# Editing a nanobody against a Bacteroidaceae MBL fold metallo-hydrolase

Target, an MBL fold metallo-hydrolase from Bacteroidaceae: MKIKKFEFNMFPVNCYVLSDETKEAVIIDAGCFYEEEKQALKRYIDSNNLTVKHLLNTHLHLDHIFGNPFLLQEYGLKAEANQADEFWLEQAPAQSRMFGFQLPEAPVPLGKYICDGDIITF

Starting nanobody, numbered sequentially: EVQLVESGGGLVQPGGSLRLSCAASGRSISTYVMGWFRQAPGQEREFVALINSNGTKIDYSDSAKGRFTISRDNAKNTVYLQMNSLKPEDTGVYFCAAITSLDGHGFYWGQGTQVTVSS

Here is the predicted structure of the unmutated complex.
């Protein structure tokens, strides 16, 4: 198994891309905010011919989800996260206005809920 | 936890300059994102500038870009806002903020310093 780590945005947030010989991959916490960060993540995925099976968020705070709209647009991915954190998506527009961050009109909804102890295989 | 005290505000004519300082105590700011926000009478507090912990990433509001410069000196535990080409619409109370997380509990605010731009 291969692990690629990125540090994204000004806070910063660690993003992990897990992959193996099948070229299947999982992305964890896509905090890419700046255009160069989004392109760096895209280049890594594309140049390694990865097929991303899951996008996971460990937290749904604004700085952990900056890249989720980009990944939906580029790869059709929706984030999977604990349902207890979903209310942070509702708060994201207000936080974005407070800090002047640019986000899409609506937060990307979760594609699946995950719970403590769930096993993600790919 | 961290306490923030702003200084350097005052009355200035349009086109003038001011340098705001934010002195931190209680904790080092070396791991915080630091920012400046402002509030005009009857308005909501608005974003002016953010700077990451080591100063390598900086964001400005549209109204500040090109006129204001945020900087930090972690050794002095201090953050600055250099404000040039001031306009009457820059009038307000300027607040320093230390930010550890965006979960609603990771903000620490100073008391603010008044900036008044008038002829």
């Amino acid at each position: 198994m291969k692990i690629k780590k990125f540090e994204f945005n000004m806070f910063p947030v660690n993003c992990y891309v897990l992959s193996d010989e099948t070229k299947e991959a999982v992305i964890i916490d896509a905090g890419c905010f700046y255009e160069e960060e989004k392109q760096a993540l895209k280049r890594y995925i594309d140049s390694n011919n990865l097929t991303v099976k899951h996008l996971l968020n460990t937290h749904l705070h604004l700085d952990h989800i900056f890249g989720n709209p980009f990944l939906l647009q580029e790869y059709g991915l929706k984030a999977e996260a604990n349902q207890a954190d979903e209310f942070w998506l509702e708060q994201a527009p207000a936080q974005s206005r407070m800090f002047g961050f640019q986000l899409p009109e609506a937060p990307v909804p979760l594609g699946k809920y995950i719970c403590d102890g769930d096993i993600i295989t790919f | 936890e961290v306490q923030l005290v702003e200084s350097g505000g005052g009355l200035v004519q349009p086109g003038g300059s001011l340098r705001l300082s934010c002195a931190a105590s209680g904790r080092s700011i070396s791991t915080y994102v630091m920012g400046w926000f402002r509030q005009a009478p009857g308005q909501e507090r608005e974003f002016v500038a953010l700077i990451n912990s080591n100063g390598t990433k900086i964001d400005y509001s549209d109204s500040a870009k090109g006129r204001f410069t945020i900087s930090r000196d972690n050794a002095k535990n201090t953050v600055y806002l250099q404000m040039n080409s001031l306009k009457p619409e820059d009038t307000g109370v300027y607040f320093c903020a230390a930010i550890t997380s965006l979960d609603g509990h990771g903000f620490y605010w100073g008391q603010g310093t008044q900036v008044t731009v008038s002829s």

All structures and effects on binding here are a computer model's informed guesses, not measurements.

## Round 1: Leu50Phe and Leu102Lys

The binder's Leu50, in CDR2, touches target Met10 and Phe101. Its Leu102, in CDR3, lies against target Phe11, Leu62, Asp63 and Phe99, with a backbone hydrogen bond to Gln95. With Leu50Phe and Leu102Lys, does binding go down?

Prediction: Yes, it drops sharply, and the starting design remains the parent. No reliable binding pose emerges. A charge in largely hydrophobic surroundings or a bulkier ring at 50 could be responsible.

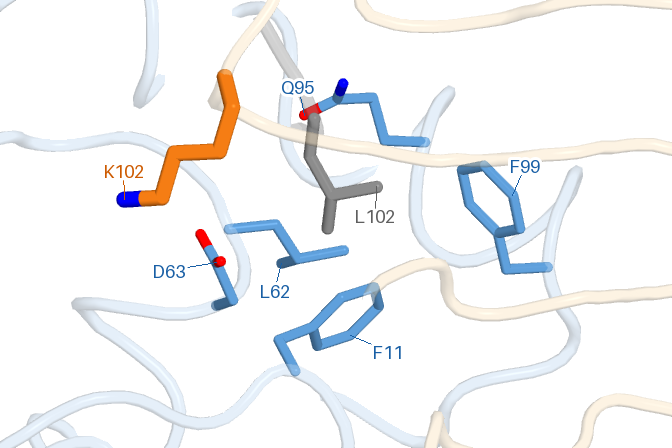
Leu102Lys overlaid on the parent's pose near target Phe11, Leu62, Asp63 and Phe99, with the old side chain gray, the new one orange and target residues blue. Only one of the repeated predictions is pictured each time, with dashes for its possible hydrogen bonds; only those that persist from model to model count as bonds in the text.

## Round 2: Leu50Asn and Asp103Pro

Binder Leu50 meets target Met10 and Phe101, while CDR3's Asp103 rests against target His61 and Trp88. Does binding get worse or better with Leu50Asn and Asp103Pro?

Prediction: Much worse, most likely, so neither is kept. The binder cannot be placed with confidence. Asparagine may give up hydrophobic contact, and proline may distort the loop.

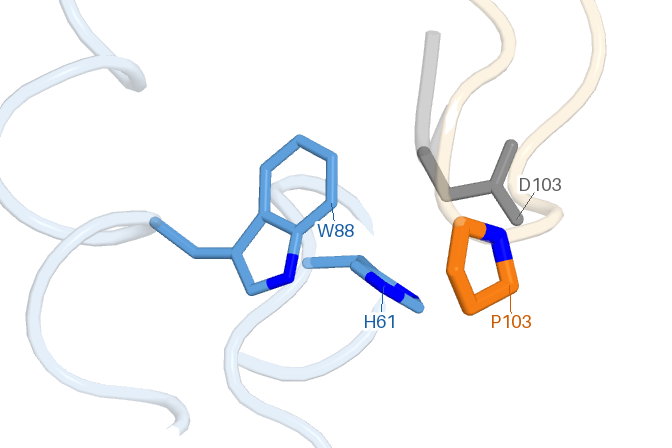
Asp103Pro with target His61 and Trp88.

## Round 3: Val33Leu and Leu102Val

CDR1's Val33 touches target Met10 and Phe11, next to the patch that binder Leu102 covers. Do Val33Leu and Leu102Val bring a loss or a gain of affinity?

Prediction: A large loss, and the parent stays. No convincing complex forms. Both edits preserve hydrophobic character, which suggests that size and shape matter at one or both sites.

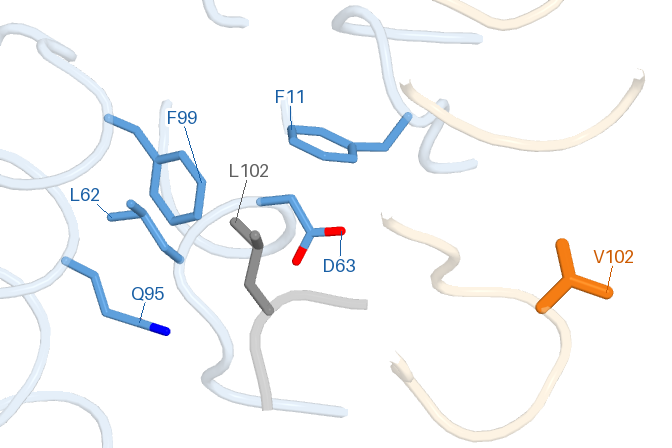
Leu102Val overlaid on the parent's pose, with target Phe11, Leu62, Asp63 and Phe99.

## Round 4: Phe107Leu

CDR3's Phe107 leans on target Phe99. Does the Phe107Leu variant bind less well than the parent?

Prediction: No, it binds better and becomes the parent. Leucine touches the same Phe99, so the contacts do not explain the gain, although an aromatic ring appears dispensable here.

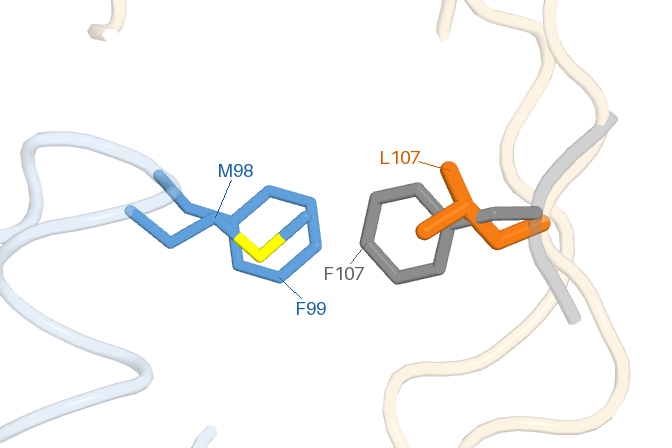
Phe107Leu with target Met98 and Phe99.

## Round 5: Val33His and Gly104Gln

Binder Val33 sits against target Met10 and Phe11, and CDR3's Gly104 grazes target Trp88. Do Val33His and Gly104Gln raise binding?

Prediction: They don't; they lower it greatly and are dropped. The pose becomes uncertain. Histidine may be too large or polar for its neighbors, or the loop may need glycine's flexibility.

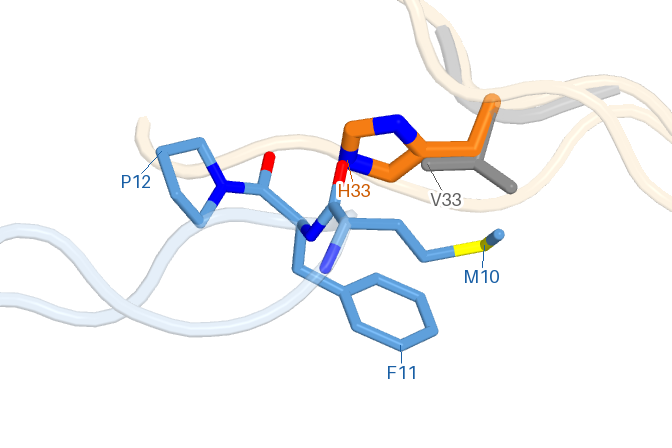
Val33His overlaid on the parent's pose, with target Met10, Phe11 and Pro12.

## Round 6: His105Phe

CDR3's His105 has no consistent contact with the target. Does His105Phe make the nanobody a weaker binder?

Prediction: Yes, far weaker, so the parent stays. No dependable pose is found, which the old contacts do not explain. A more hydrophobic ring might change how CDR3 settles.

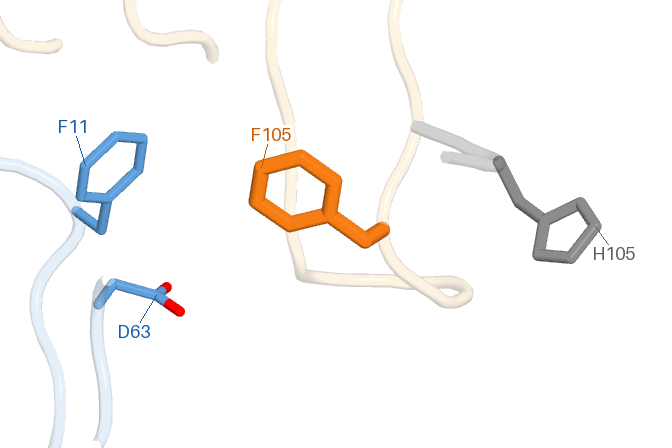
His105Phe overlaid on the parent's pose, with target Phe11 and Asp63.

## Round 7: Lys57Asn and Leu102Ser

CDR2's Lys57 lies along target Met10 and Tyr34, and binder Leu102 covers the patch around target Phe11 and Phe99. With Lys57Asn and Leu102Ser, does binding go down?

Prediction: Yes, it drops, and neither is kept. The binder adopts a different pose: Asn57 touches target Ile3 and hydrogen-bonds to its backbone, while Ser102 brushes target Glu24. The shorter, polar side chains probably hold the original site less well.

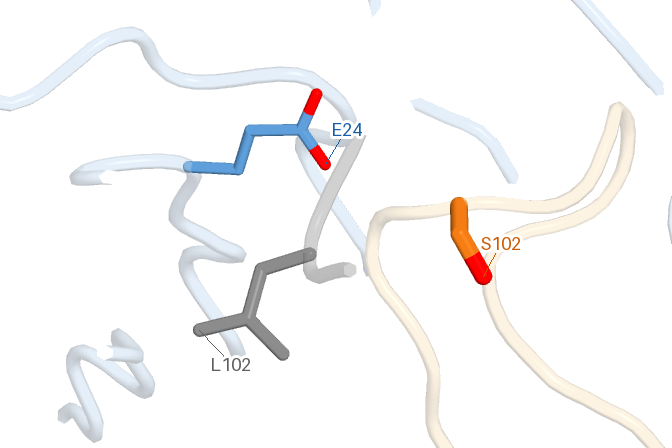
Leu102Ser near target Glu24, with the parent overlaid on the variant's pose.

## Round 8: Leu50Ile and Leu102Tyr

Binder Leu50 contacts target Met10 and Phe101, and binder Leu102 nestles among target Phe11, Leu62, Asp63 and Phe99. Is binding worse or better with Leu50Ile and Leu102Tyr?

Prediction: Much worse, most likely, and the parent stands. No trustworthy pose appears. Tyrosine may be too bulky for the patch, or isoleucine's branching may fit poorly.

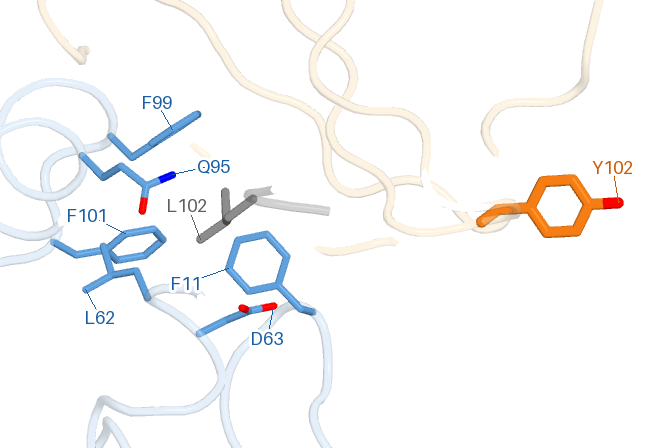
Leu102Tyr overlaid on the parent's pose, with target Phe11, Leu62, Phe99 and Phe101.

## Round 9: Leu50Arg and His105Phe

Binder Leu50 touches target Met10 and Phe101, while binder His105 has no regular partner. Does the variant with Leu50Arg and His105Phe lose or gain affinity?

Prediction: It gains affinity and becomes the parent. In a shifted pose, Arg50 lies against target Phe101 and hydrogen-bonds to the backbone of Phe99. Binder Phe105 covers target Phe11, Leu62, Asp63, Gln95 and Phe99, largely taking over from binder Leu102, which leaves Phe11 and Asp63. Framework Phe47 loses target Phe99.

His105Phe alone is predicted to harm this same parent, so arginine's hydrogen bond plausibly supports a pose that accommodates the ring.

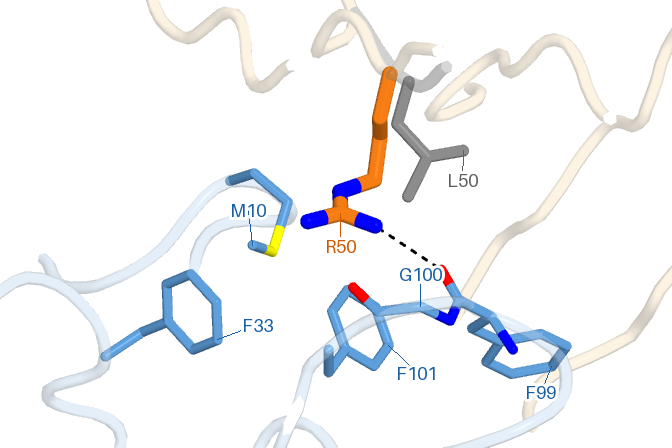
Leu50Arg with target Met10, Phe99, Gly100 and Phe101.

## Round 10: Asn52Phe

CDR2's Asn52 rests on target Met10. Does the Asn52Phe variant bind less well than the parent?

Prediction: Yes, far less well, and it is discarded. The binder finds no clear placement. Phenylalanine often pairs well with methionine, but there may be no room for it here.

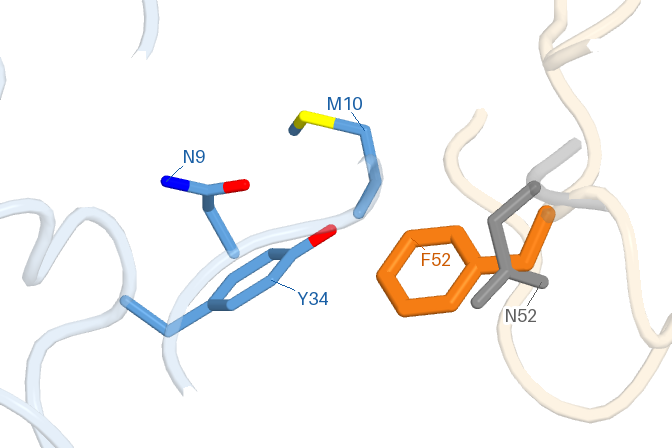
Asn52Phe with target Asn9, Met10 and Tyr34.

## Round 11: Ser101Asn and Leu107Trp

In CDR3, Ser101 only skims target Phe11 and Asp63, while Leu107 now touches target Met98 and Phe99. Do Ser101Asn and Leu107Trp raise binding?

Prediction: They do, and both are carried forward. Asn101 rests on target Phe11 and hydrogen-bonds to Asp63. Trp107 keeps leucine's partners, and framework Trp109 gains target Phe99. The amide's longer reach and the indole's broad face may both help.

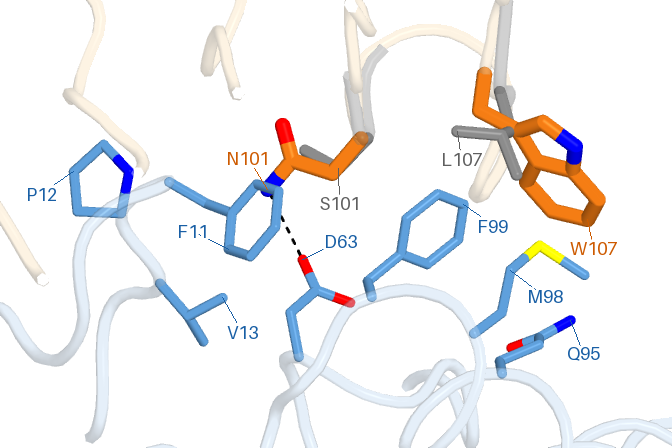
Leu107Trp and Ser101Asn with target Phe11, Asp63, Met98 and Phe99.

## Round 12: Thr31Arg and Leu102Arg

In this parent, neither CDR1's Thr31 nor CDR3's Leu102 holds a lasting target contact. Do Thr31Arg and Leu102Arg make a weaker binder?

Prediction: No, binding is about unchanged, and the parent stays. Neither arginine engages the target, though binder Lys57 loses target Met10. Position 102 presumably tolerates a charge because Phe105 now fills its former place.

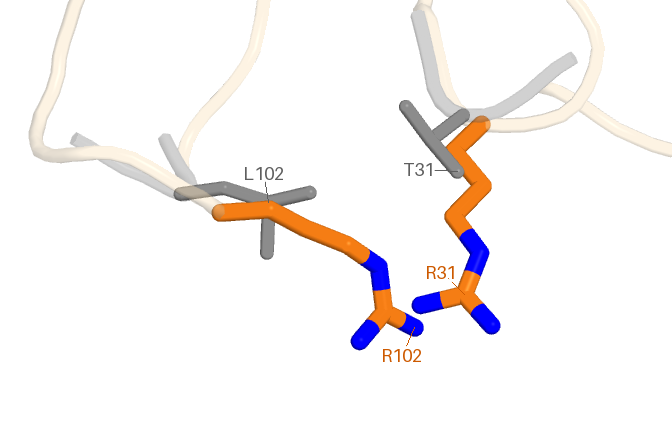
Leu102Arg and Thr31Arg, with no target residue near enough to draw.

## Round 13: Ile51Val and Lys57Gly

CDR2's Ile51 grazes target Met10. Binder Lys57 lies along target Met10 and Tyr34 and forms a salt bridge with Glu37. With Ile51Val and Lys57Gly, does binding go down?

Prediction: Yes, steeply, so both are dropped. Neither new residue maintains a contact, and binder Trp107 loses target Met98. Removing lysine's charge and long chain is the likelier cause, though the edits are not separated.

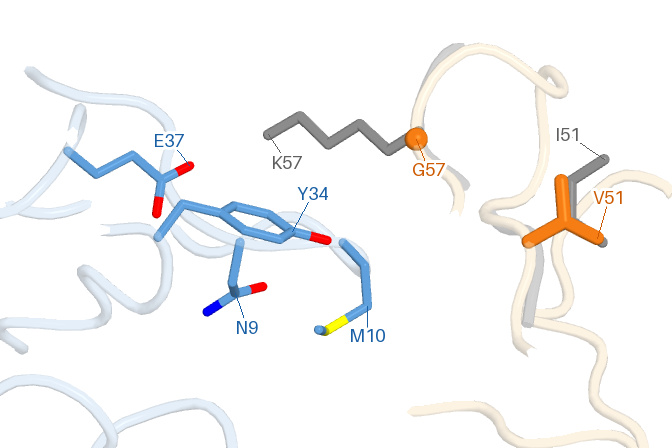
Lys57Gly and Ile51Val with target Met10, Tyr34 and Glu37.

## Round 14: Asn52Ser and Trp107Phe

Binder Asn52 touches target Met10, and binder Trp107 spans target Met98 and Phe99. Does binding get worse or better with Asn52Ser and Trp107Phe?

Prediction: Worse, most likely, and the parent stands. Both positions keep their partners, but binder Trp109 loses target Phe99. Either smaller side chain may fill the interface less snugly.

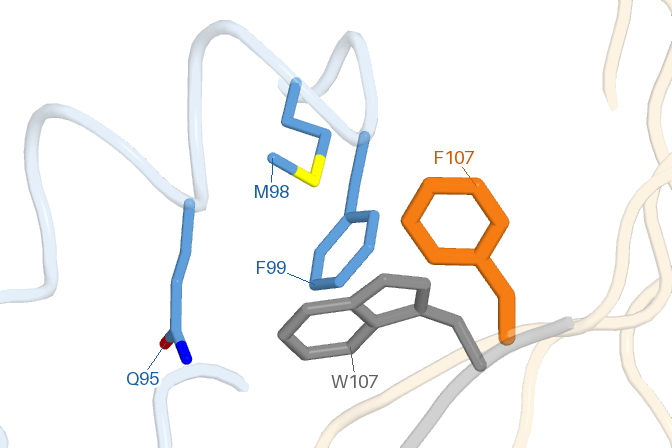
Trp107Phe with target Gln95, Met98 and Phe99.

## Round 15: Asn101Ser

Binder Asn101 touches target Phe11 and hydrogen-bonds to Asp63. Does the Asn101Ser variant lose or gain affinity?

Prediction: It loses affinity, so asparagine stays. Serine makes no stable contact, and the pose shifts. Binder Ile99 loses target Phe99, and binder Phe105 loses target Phe11 and His61. Meanwhile, binder Phe47 regains target Phe99, and binder Leu102 returns to target Phe11 and Leu62. This lone edit suggests that Asn101 helps anchor CDR3.

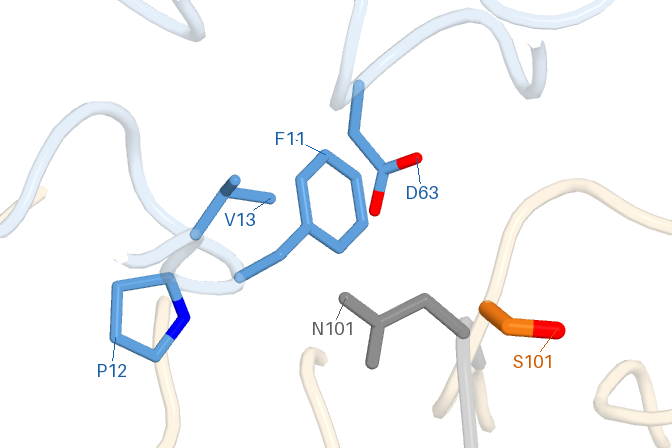
Asn101Ser with target Phe11, Pro12, Val13 and Asp63.

## Round 16: Arg50Leu and Trp107His

Binder Arg50 touches target Met10 and Phe101 and hydrogen-bonds to the backbone of Phe99 and Gly100. Binder Trp107 covers target Met98 and Phe99. With Arg50Leu and Trp107His, does the nanobody bind less well?

Prediction: Yes, far less well, and neither is kept. Leu50 retains the packing but not the hydrogen bonds, His107 reaches only target Phe99, and binder Phe105 loses target His61. Lost backbone bonds and reduced hydrophobic cover could both contribute.

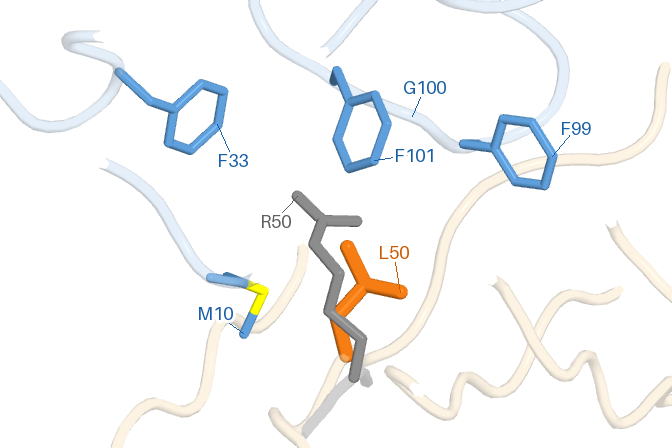
Arg50Leu with target Met10, Phe99, Gly100 and Phe101.

## Round 17: Asp59Ala

CDR2's Asp59 sits against target Tyr34 and hydrogen-bonds to it. Does Asp59Ala raise binding?

Prediction: It doesn't; it lowers it, so aspartate stays. Alanine loses touch with the target, and binder Trp107 loses target Met98, although binder Phe47 gains target Phe99. The carboxylate probably serves as an acceptor for the tyrosine hydroxyl.

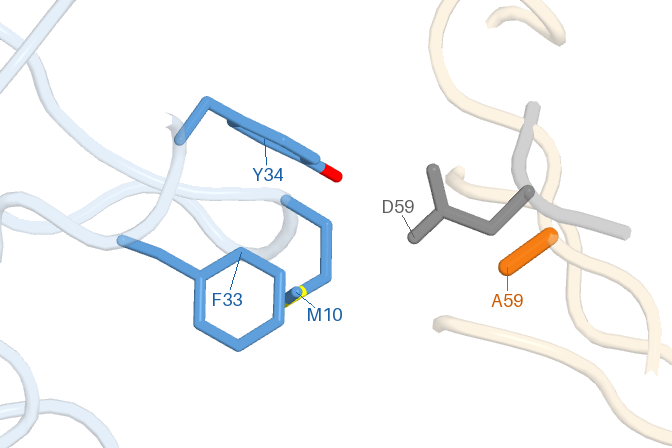
Asp59Ala with target Met10, Phe33 and Tyr34.

## Round 18: Ile51Leu and Ile99Tyr

Binder Ile51 just brushes target Met10, while CDR3's Ile99 contacts target Phe11 and Phe99. Do Ile51Leu and Ile99Tyr make a weaker binder?

Prediction: Yes, much weaker, and the parent stays. Leu51 has no persistent contact, Tyr99 keeps only target Phe11, and binder Trp107 loses target Met98. Tyrosine may crowd the two target rings, though Leu51 could also unsettle CDR2.

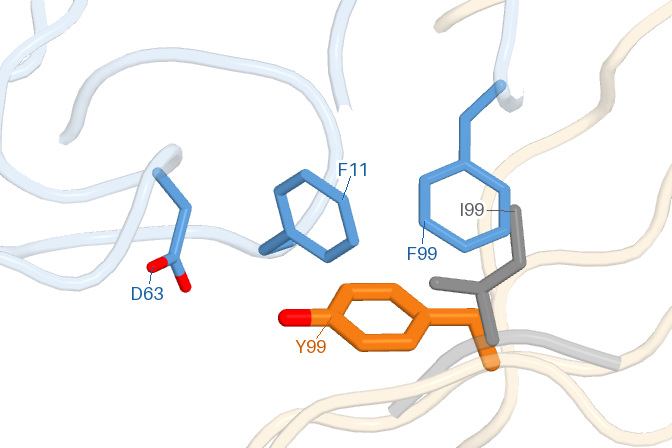
Ile99Tyr with target Phe11, Asp63 and Phe99.

## What the predictions favor

The best design comes from round 11 and differs from the start by Leu50Arg, Ser101Asn, His105Phe and Phe107Trp. It is predicted to bind far better than the start, with moderate confidence in the modelled interface.

Final sequence: EVQLVESGGGLVQPGGSLRLSCAASGRSISTYVMGWFRQAPGQEREFVARINSNGTKIDYSDSAKGRFTISRDNAKNTVYLQMNSLKPEDTGVYFCAAITNLDGFGWYWGQGTQVTVSS

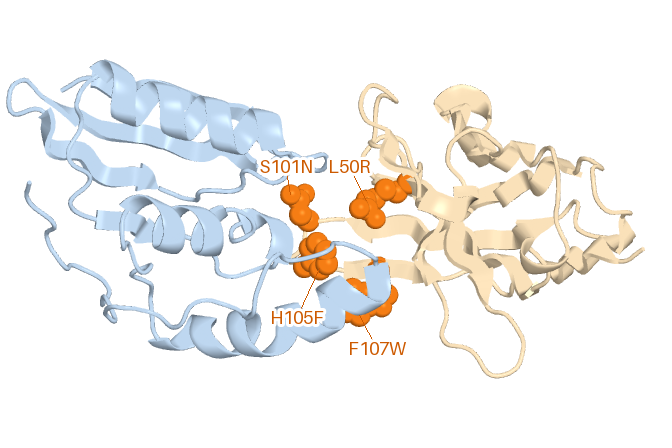
The final complex, with the target pale blue, the binder pale orange and side chains that differ from the start as orange spheres.

The predictions favor hydrophobic cover for target Met10, Phe11, Met98 and Phe99. The binder supplies it through aliphatic Val33 and Ile99, aromatic Phe105 and Trp107, and framework Phe37 and Trp109. Phe105 is favored only alongside Arg50, and tryptophan's own contribution at 107 is never isolated.

They also favor polar anchors around that core: arginine at 50 to reach the target backbone at Phe99 and Gly100, asparagine at 101 for target Asp63, aspartate at 59 for target Tyr34, and probably lysine at 57 for target Glu37.

They argue against a bulky ring at binder position 52 and against shortening those anchors. Larger residues at 33 and 99 also look unfavorable, though only paired edits test them. Positions 31 and 102 appear tolerant in the final pose, where neither holds the target.